# Editing an antibody Fv against a MoaD/ThiS family protein

The target is a MoaD/ThiS family protein from a Candidatus Bathyarchaeota archaeon.

Target sequence: MMKITIKFYGIAYDKTGNREWRQELDEKTTIKLLLEKIVTKYPALGELVYGRDKKMLDYLAISINNRDILGLNGFNTVLHDGDMVFIMPPIGGG

Starting Fv, numbered sequentially along each chain: VH: EVQLVQSGAEVKKPGESLNISCKASGYTFTDYLIAWVRQLPGKGLEWMGIIIPEDDFTRYSPSFQGQVTISADKSISTAYLQWRSLKASDSAVYYCARIDDDKSKMDLWGRGTLVTVSS VL: QSVLTQPPSVSGAPGQRVTISCAGSSSNVGAGSDFYWYQQLPGTAPKLLIYGNDKRPSGVPDRFSGSKSGTSASLAITGLQAEDEADYYCQSADSSLGANSVFGTGTKVTVL

The two are predicted to dock like this:
């Protein structure tokens, strides 16, 4: 089990009502699986994470330890113990 | 009045350290982000990075990662931009701007801090 | 690194319409992201002019309008006035580099 901290900013905070959510996850959990758990817990985020066709959107900026997942392995990026995942709208550009 | 007040102009030599400030007033500092933007003499605007003061979270443009440090002190509603060792190429105007967390727009700008680095 | 390309300058006579293009230099610049526009009068800080592609903050005249098409954006100024002489910058996120923000190269508007 890994200990992961998730933080929400902007509209992600507005939709969850929580600034921070701490989770224990199975080893080798990906961002994709984490997002599924987040939407299950906070259904109001579903419209920002998934399109009408149920495909994942790239609207929300998702960072692990100050690095955006698009500079890593995208939604397939594997989490590690102690990772801080930050979820926010695009900053300074939309 | 809602404003960002930046520290005054600086004249420095290469190798010196520098800390410039951006003090917020008239609004709740921790409800917004602060961005730093560089403008080289006669050039356009360059995004340097942001801080989310409530979470002490920073993100840098790749060009500025490792070159500067962005920080904030929530107790005095102030953001900072810091260099450990200035270069002549750091001579520029540095702006801070507030980012509205609802619409991600830079709706409030400081007047800028002129930094001149010369031998 | 991603660049938003703007014409270096545009000009028009008072009362005319000018447009400023903002084109992404890669397929991901501006893709899925909103565009913002800033006006910088000589010797002053930038001022937000357009957000969310086409929305004006309170106090910005309706002769300024923005639009987005694909990975590109445009700012139009109608009824051009002398006080519109300034530098104009577009801005968007670079989704290919982790929502890093980028400014356009800047456009000087000259009123003839």

All structures and binding changes here are computed predictions, not laboratory measurements.

## Trial 1: VL S33D/S101Q

Problem: How does the starting design, our first template, respond to S33D in CDR-L1 and S101Q in CDR-L3?

Solution: It ranks worse. VL S33 has no stable target contact, and VL S101 only grazes target I91 and G92. The variant cannot be placed reliably, so contacts leave the cause open.

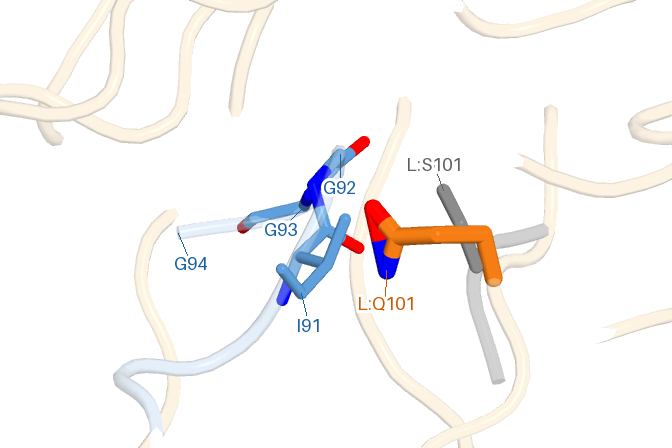
VL S101Q overlaid on the earlier pose near target I91 and G92, with the old side chain gray, the new one orange and target residues blue. Only one of the repeated predictions is pictured each time, with dashes for its possible hydrogen bonds; some don't hold up in repeat predictions, and the text doesn't count them.

## Trial 2: VH I52P/S104V

Problem: What follows from proline in CDR-H2 and valine in CDR-H3?

Solution: The pair is predicted to bind worse, and its pose is uncertain. In the template, VH I52 rests against target Y9 and F86, while VH S104 brushes the target's tail, P89 to G94. Proline restricts the backbone and valine removes a hydroxyl; either could be responsible.

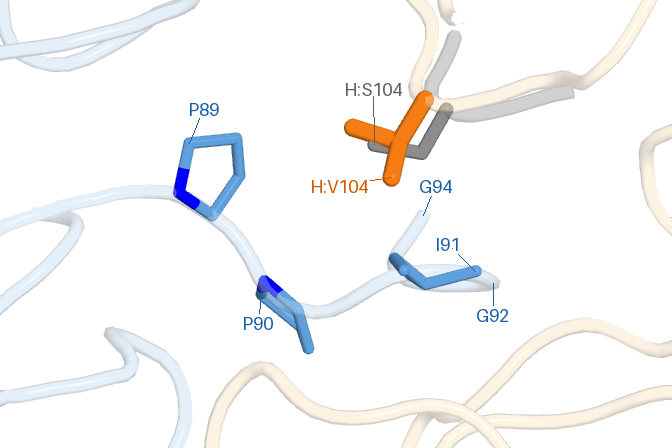
VH S104V near target P89, P90, I91 and G92.

## Trial 3: VH D101R/D102K

Problem: What happens when two CDR-H3 charges flip from negative to positive?

Solution: The design ranks about the same, so the template stays. VH D102 sits near the like-charged target D14, whereas K102 lies against Y13 and D14. VH R101 keeps the contact with target Y9 and adds a backbone hydrogen bond to G10, but approaches the positive R19. One repulsion may simply replace another.

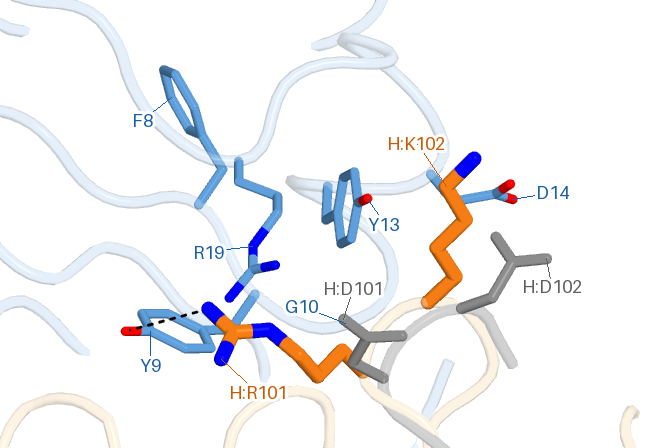
VH D101R/D102K near target Y9, G10, Y13, D14 and R19, with the old binder overlaid on the new pose.

## Trial 4: VL S95G/S101K

Problem: How does CDR-L3 take a glycine and a lysine?

Solution: Predicted binding is worse, with no dependable pose. VL S95 has no lasting target contact, and VL S101 just reaches target I91 and G92. Glycine might loosen the loop, or lysine might crowd the tail.

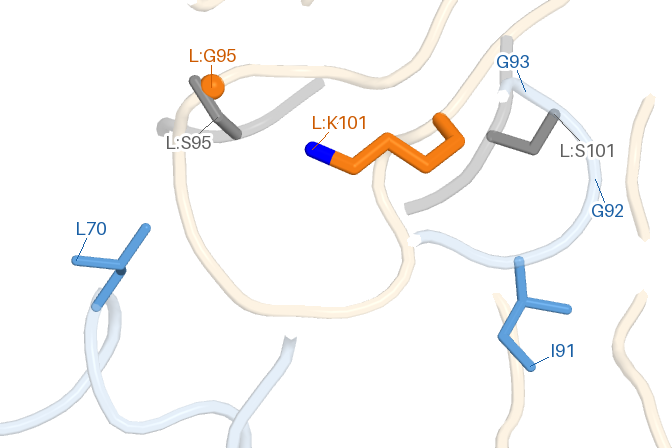
VL S95G/S101K overlaid on the earlier pose near target L70, I91 and G92.

## Trial 5: VH D102F

Problem: What does an aromatic ring do in place of this CDR-H3 aspartate?

Solution: This design is predicted to bind far better and becomes the template. The negative charge near target D14 disappears. VH F102 nestles against target Y9, M88, P89 and I91, and its backbone hydrogen-bonds to G92. Elsewhere, VH K103 gains a salt bridge with target D14, while the VH T58 and VL D34 backbones bond to target N66 and G92, respectively. The edit probably both relieves repulsion and buries nonpolar surface.

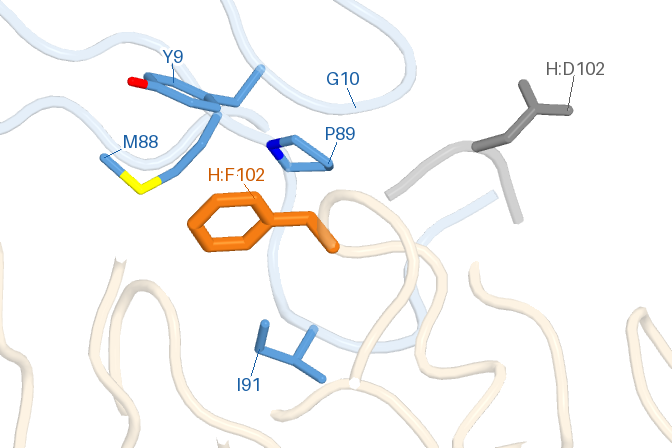
VH D102F near target Y9, M88, P89 and I91, with the old binder overlaid on the new pose.

## Trial 6: VH D56F

Problem: What does the same substitution do in CDR-H2?

Solution: Here it ranks worse. Both aspartate and phenylalanine only skim target N66, so the ring finds little to cover. Meanwhile VH I52 loses target F86, VH D101 stops packing against target Y9, and VH F102 loses its bond to target G92, suggesting an indirect disturbance.

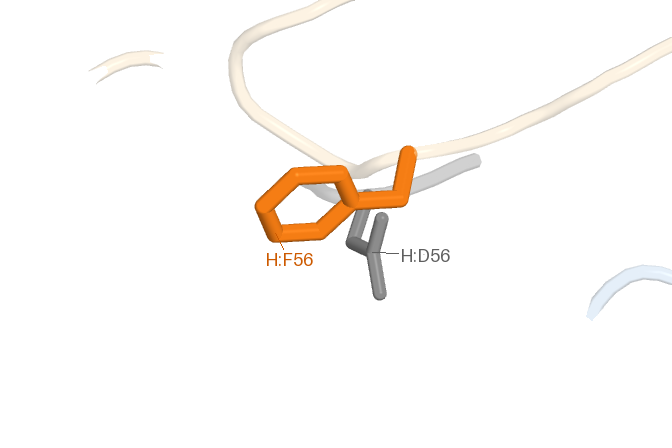
VH D56F, with no target residue near enough to draw.

## Trial 7: VH I52M and VL G98V

Problem: How do methionine in CDR-H2 and valine in CDR-L3 fare?

Solution: The variant ranks far worse and has no trustworthy pose. VH I52 normally covers target Y9 and F86, and VL G98 lightly touches target A61, D68 and L70. Methionine may fit less snugly, or the light-chain loop may need glycine's flexibility.

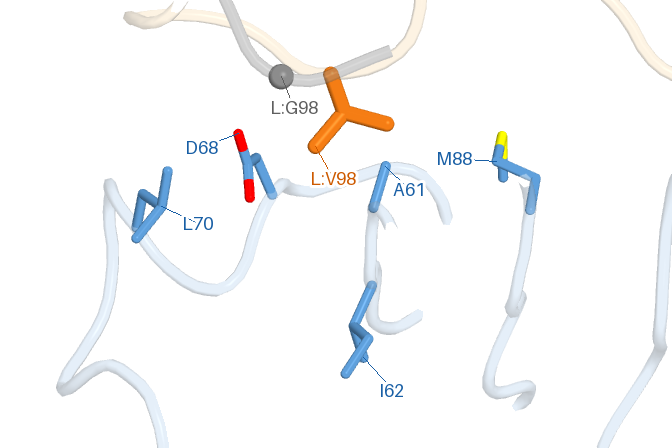
VL G98V near target A61, D68, L70 and M88.

## Trial 8: VH F102T and VL S101W

Problem: What if CDR-H3 gives up a ring while CDR-L3 acquires one?

Solution: The design is predicted to bind far worse, and its placement is unresolved. Threonine is probably too small to replace VH F102 against target Y9, M88, P89 and I91. Tryptophan may also be too large where VL S101 meets target I91.

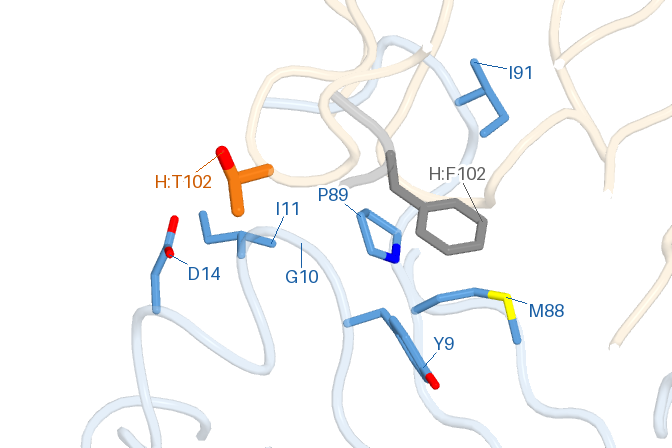
VH F102T overlaid on the earlier pose near target Y9, M88, P89 and I91.

## Trial 9: VH S104T

Problem: What is the effect of one extra methyl group in CDR-H3?

Solution: It ranks worse. VH S104 hydrogen-bonds to the backbone of target I91 and G92, but threonine hardly reaches them. VH F102 also loses target P89 and its bond to G92. Branching next to the backbone may misalign the hydroxyl and shift the loop.

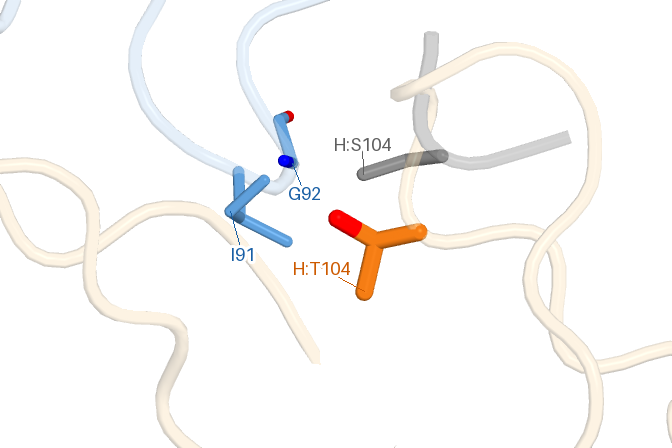
VH S104T beside target I91 and G92.

## Trial 10: VH D101K and VL N100L

Problem: What comes of lysine in CDR-H3 with leucine in CDR-L3?

Solution: Predicted binding is far worse, with no settled pose. In this template, VH D101 touches target Y9, bonds to the G10 backbone and forms a salt bridge with R19, though it lies near D14. Lysine cannot keep that bridge. However, arginine is tolerated here in trial 3, in another context, and VL N100 could matter despite lacking stable target contacts.

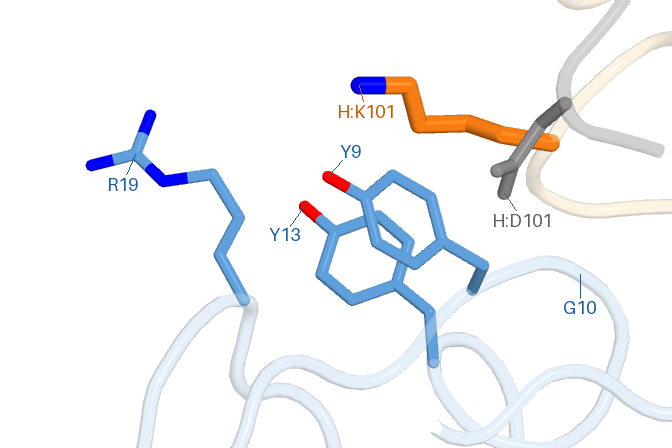
VH D101K near target Y9, G10, Y13 and R19.

## Trial 11: VH D101Y and VL S101Y

Problem: How does a tyrosine in each CDR3 perform?

Solution: The pair ranks far worse and cannot be positioned with confidence. The VH edit removes the charge that pairs with target R19, while the VL edit puts a ring where a small serine meets target I91. Either or both could explain the drop.

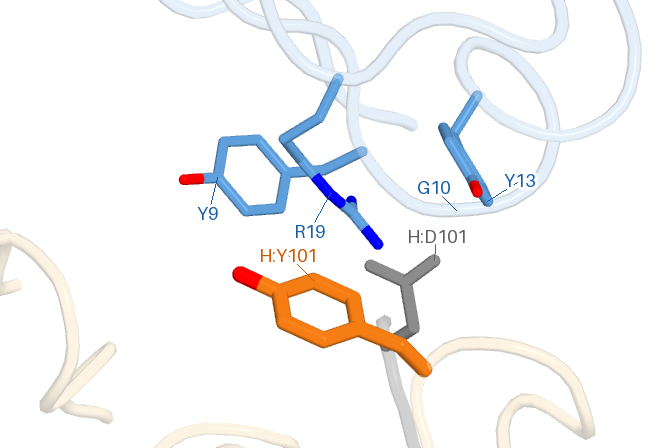
VH D101Y overlaid on the earlier pose near target Y9, G10, Y13 and R19.

## Trial 12: VH D55E/S104T

Problem: What happens when a longer CDR-H2 acid accompanies S104T?

Solution: The design is predicted to bind far worse, with an uncertain pose. VH D55 contacts target F86, salt-bridges K7 and hydrogen-bonds to Y9, while VH S104 bonds to the tail. Since S104T alone costs less, D55E probably adds harm, perhaps by carrying its charge too far.

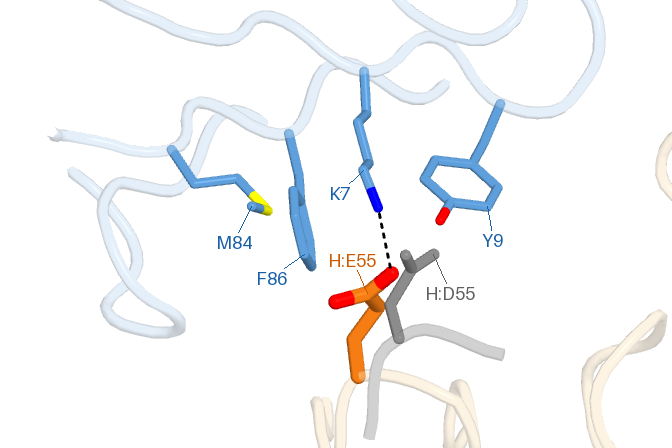
VH D55E near target K7, Y9 and F86.

## Trial 13: VH D101E/S104H

Problem: How does CDR-H3 respond to a longer acid and a histidine?

Solution: The pair ranks far better and becomes the template. VH E101 keeps the links to target Y9, G10 and R19 without the close approach to D14. VH H104 lies against target P89, I91 and G92, retaining a bond to the G92 backbone. VH F102 shifts from target Y9 toward G10, Y13 and D14, while VH I52 and F57 each lose a contact. Less repulsion and fuller coverage of the tail may both help, but neither edit is tested alone.

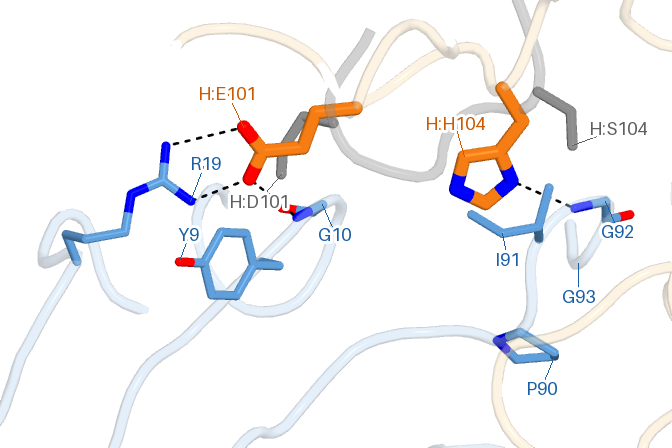
VH D101E/S104H near target Y9, G10, R19, I91 and G92.

## Trial 14: VH T58G and VL A99T

Problem: What if CDR-H2 loses a threonine and CDR-L3 gains one?

Solution: The result ranks worse. VL T99 preserves alanine's contact with target M88 and backbone bond to I91. VH G58, however, loses the backbone bond to target N66, and VH R59 leaves target D68 for S63. A looser CDR-H2 is a plausible cause, although it gains some contacts and the VL edit may contribute.

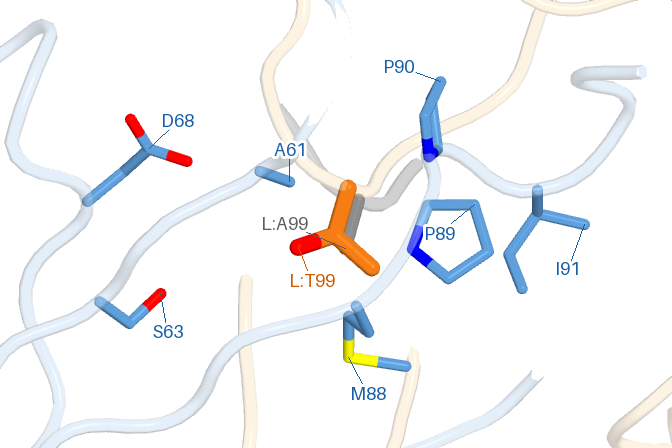
VL A99T near target M88, P89, P90 and I91.

## Trial 15: VL S101A

Problem: What does removing one CDR-L3 hydroxyl do?

Solution: The variant is predicted to bind worse. Alanine still touches target I91 but cannot make serine's hydrogen bond to its backbone. This single edit suggests that the hydroxyl matters as well as the small size.

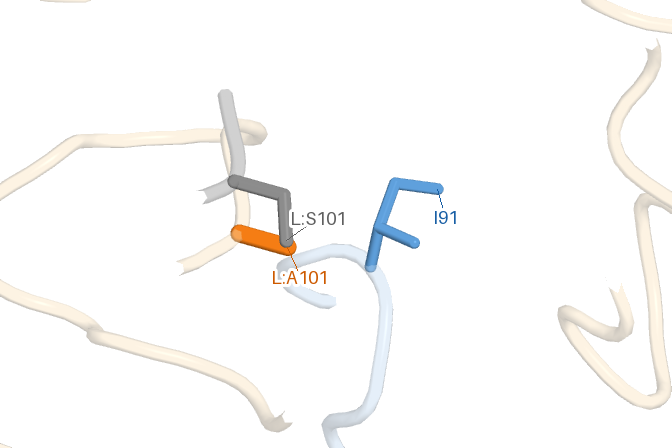
VL S101A beside target I91.

## Trial 16: VH L33Y/K103E

Problem: How do tyrosine in CDR-H1 and a charge reversal in CDR-H3 fare?

Solution: They rank better and are carried into the template. VH L33 scarcely reaches target M88 and I91, whereas Y33 presses against both and against target Y9. VH I52 also gains target M88, and VH F57 regains target N66. Neither lysine nor glutamate at VH 103 holds a stable contact here. The ring filling a gap is the likelier explanation, though it is not isolated.

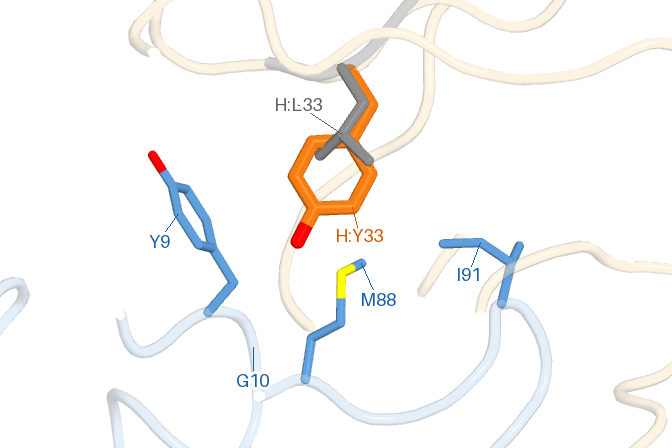
VH L33Y near target Y9, M88 and I91.

## Trial 17: VH F57L/R59S

Problem: What follows from shrinking two CDR-H2 side chains?

Solution: Predicted binding is about the same, and the template is retained. VH L57 keeps target N66 and F86, trading S63 and M88 for Y9. VH S59 gives up arginine's contact with target D68, and VH D55 loses target F86. This edge of the interface appears tolerant.

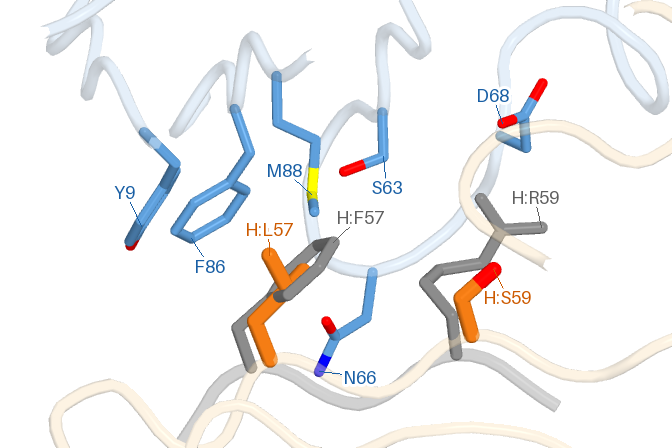
VH F57L/R59S near target Y9, S63, N66, D68, F86 and M88.

## Trial 18: VH E101L and VL S96L

Problem: What does a leucine in each CDR3 do?

Solution: The design ranks far worse and lacks a reliable pose. Leucine cannot reproduce the salt bridge from VH E101 to target R19, and the bond to target G10 may go too. VL S96 only brushes target L70, so the VH edit is the stronger suspect, though unproven.

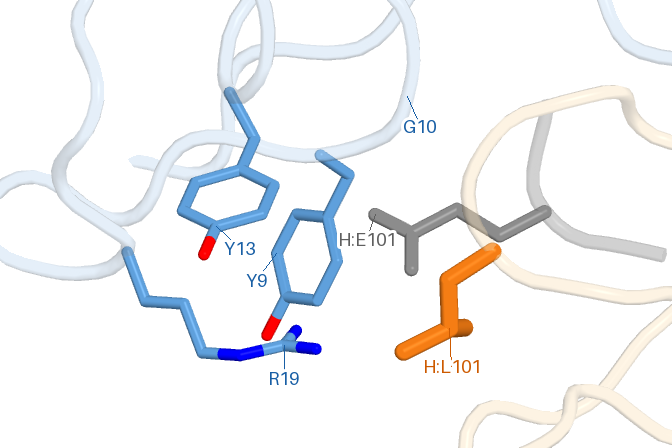
VH E101L near target Y9, G10, Y13 and R19.

## The resulting design

The best design comes from trial 16 and carries VH L33Y/D101E/D102F/K103E/S104H, with VL unchanged. It is predicted to bind far better than the start, with a confidently modelled interface.

Final sequence: VH: EVQLVQSGAEVKKPGESLNISCKASGYTFTDYYIAWVRQLPGKGLEWMGIIIPEDDFTRYSPSFQGQVTISADKSISTAYLQWRSLKASDSAVYYCARIDEFEHKMDLWGRGTLVTVSS VL: QSVLTQPPSVSGAPGQRVTISCAGSSSNVGAGSDFYWYQQLPGTAPKLLIYGNDKRPSGVPDRFSGSKSGTSASLAITGLQAEDEADYYCQSADSSLGANSVFGTGTKVTVL

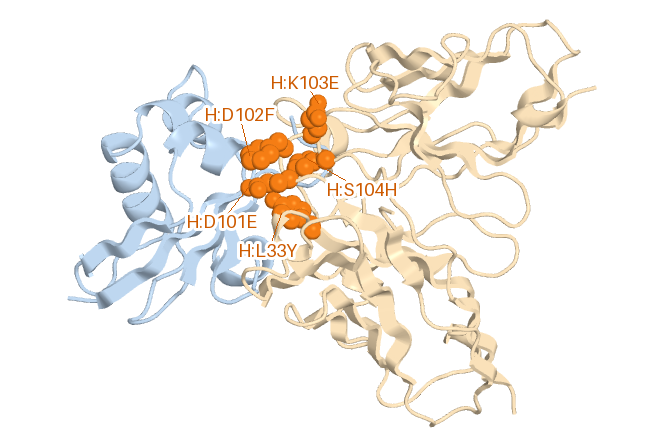
The whole final complex, with the target pale blue, the binder pale orange and side chains that differ from the start as orange spheres.

## What this target wants

The predictions favor nonpolar cover over target Y9, F86, M88 and I91, supplied by VH Y33, W47, I52, F57 and I99. They also favor phenylalanine at VH 102, which ends up against target G10, Y13 and D14. At VH 57, leucine appears acceptable, at least alongside R59S.

The target's glycine-rich tail offers mostly backbone, and the favored designs meet it with hydrogen bonds from the side chains of VH H104 and VL S101 and the backbones of VL G32, D34 and A99. Two acids flank the interface: VH D55 pairs with target K7, and VH E101 with target R19.

The predictions argue against aspartate at VH 102, phenylalanine at VH 56, threonine at VH 104 and alanine at VL 101. With less certainty, because the evidence comes from paired edits, they also discourage bulk at VL 101, lengthening VH D55, replacing VH I52, glycine at VH 58 and uncharged side chains at VH 101.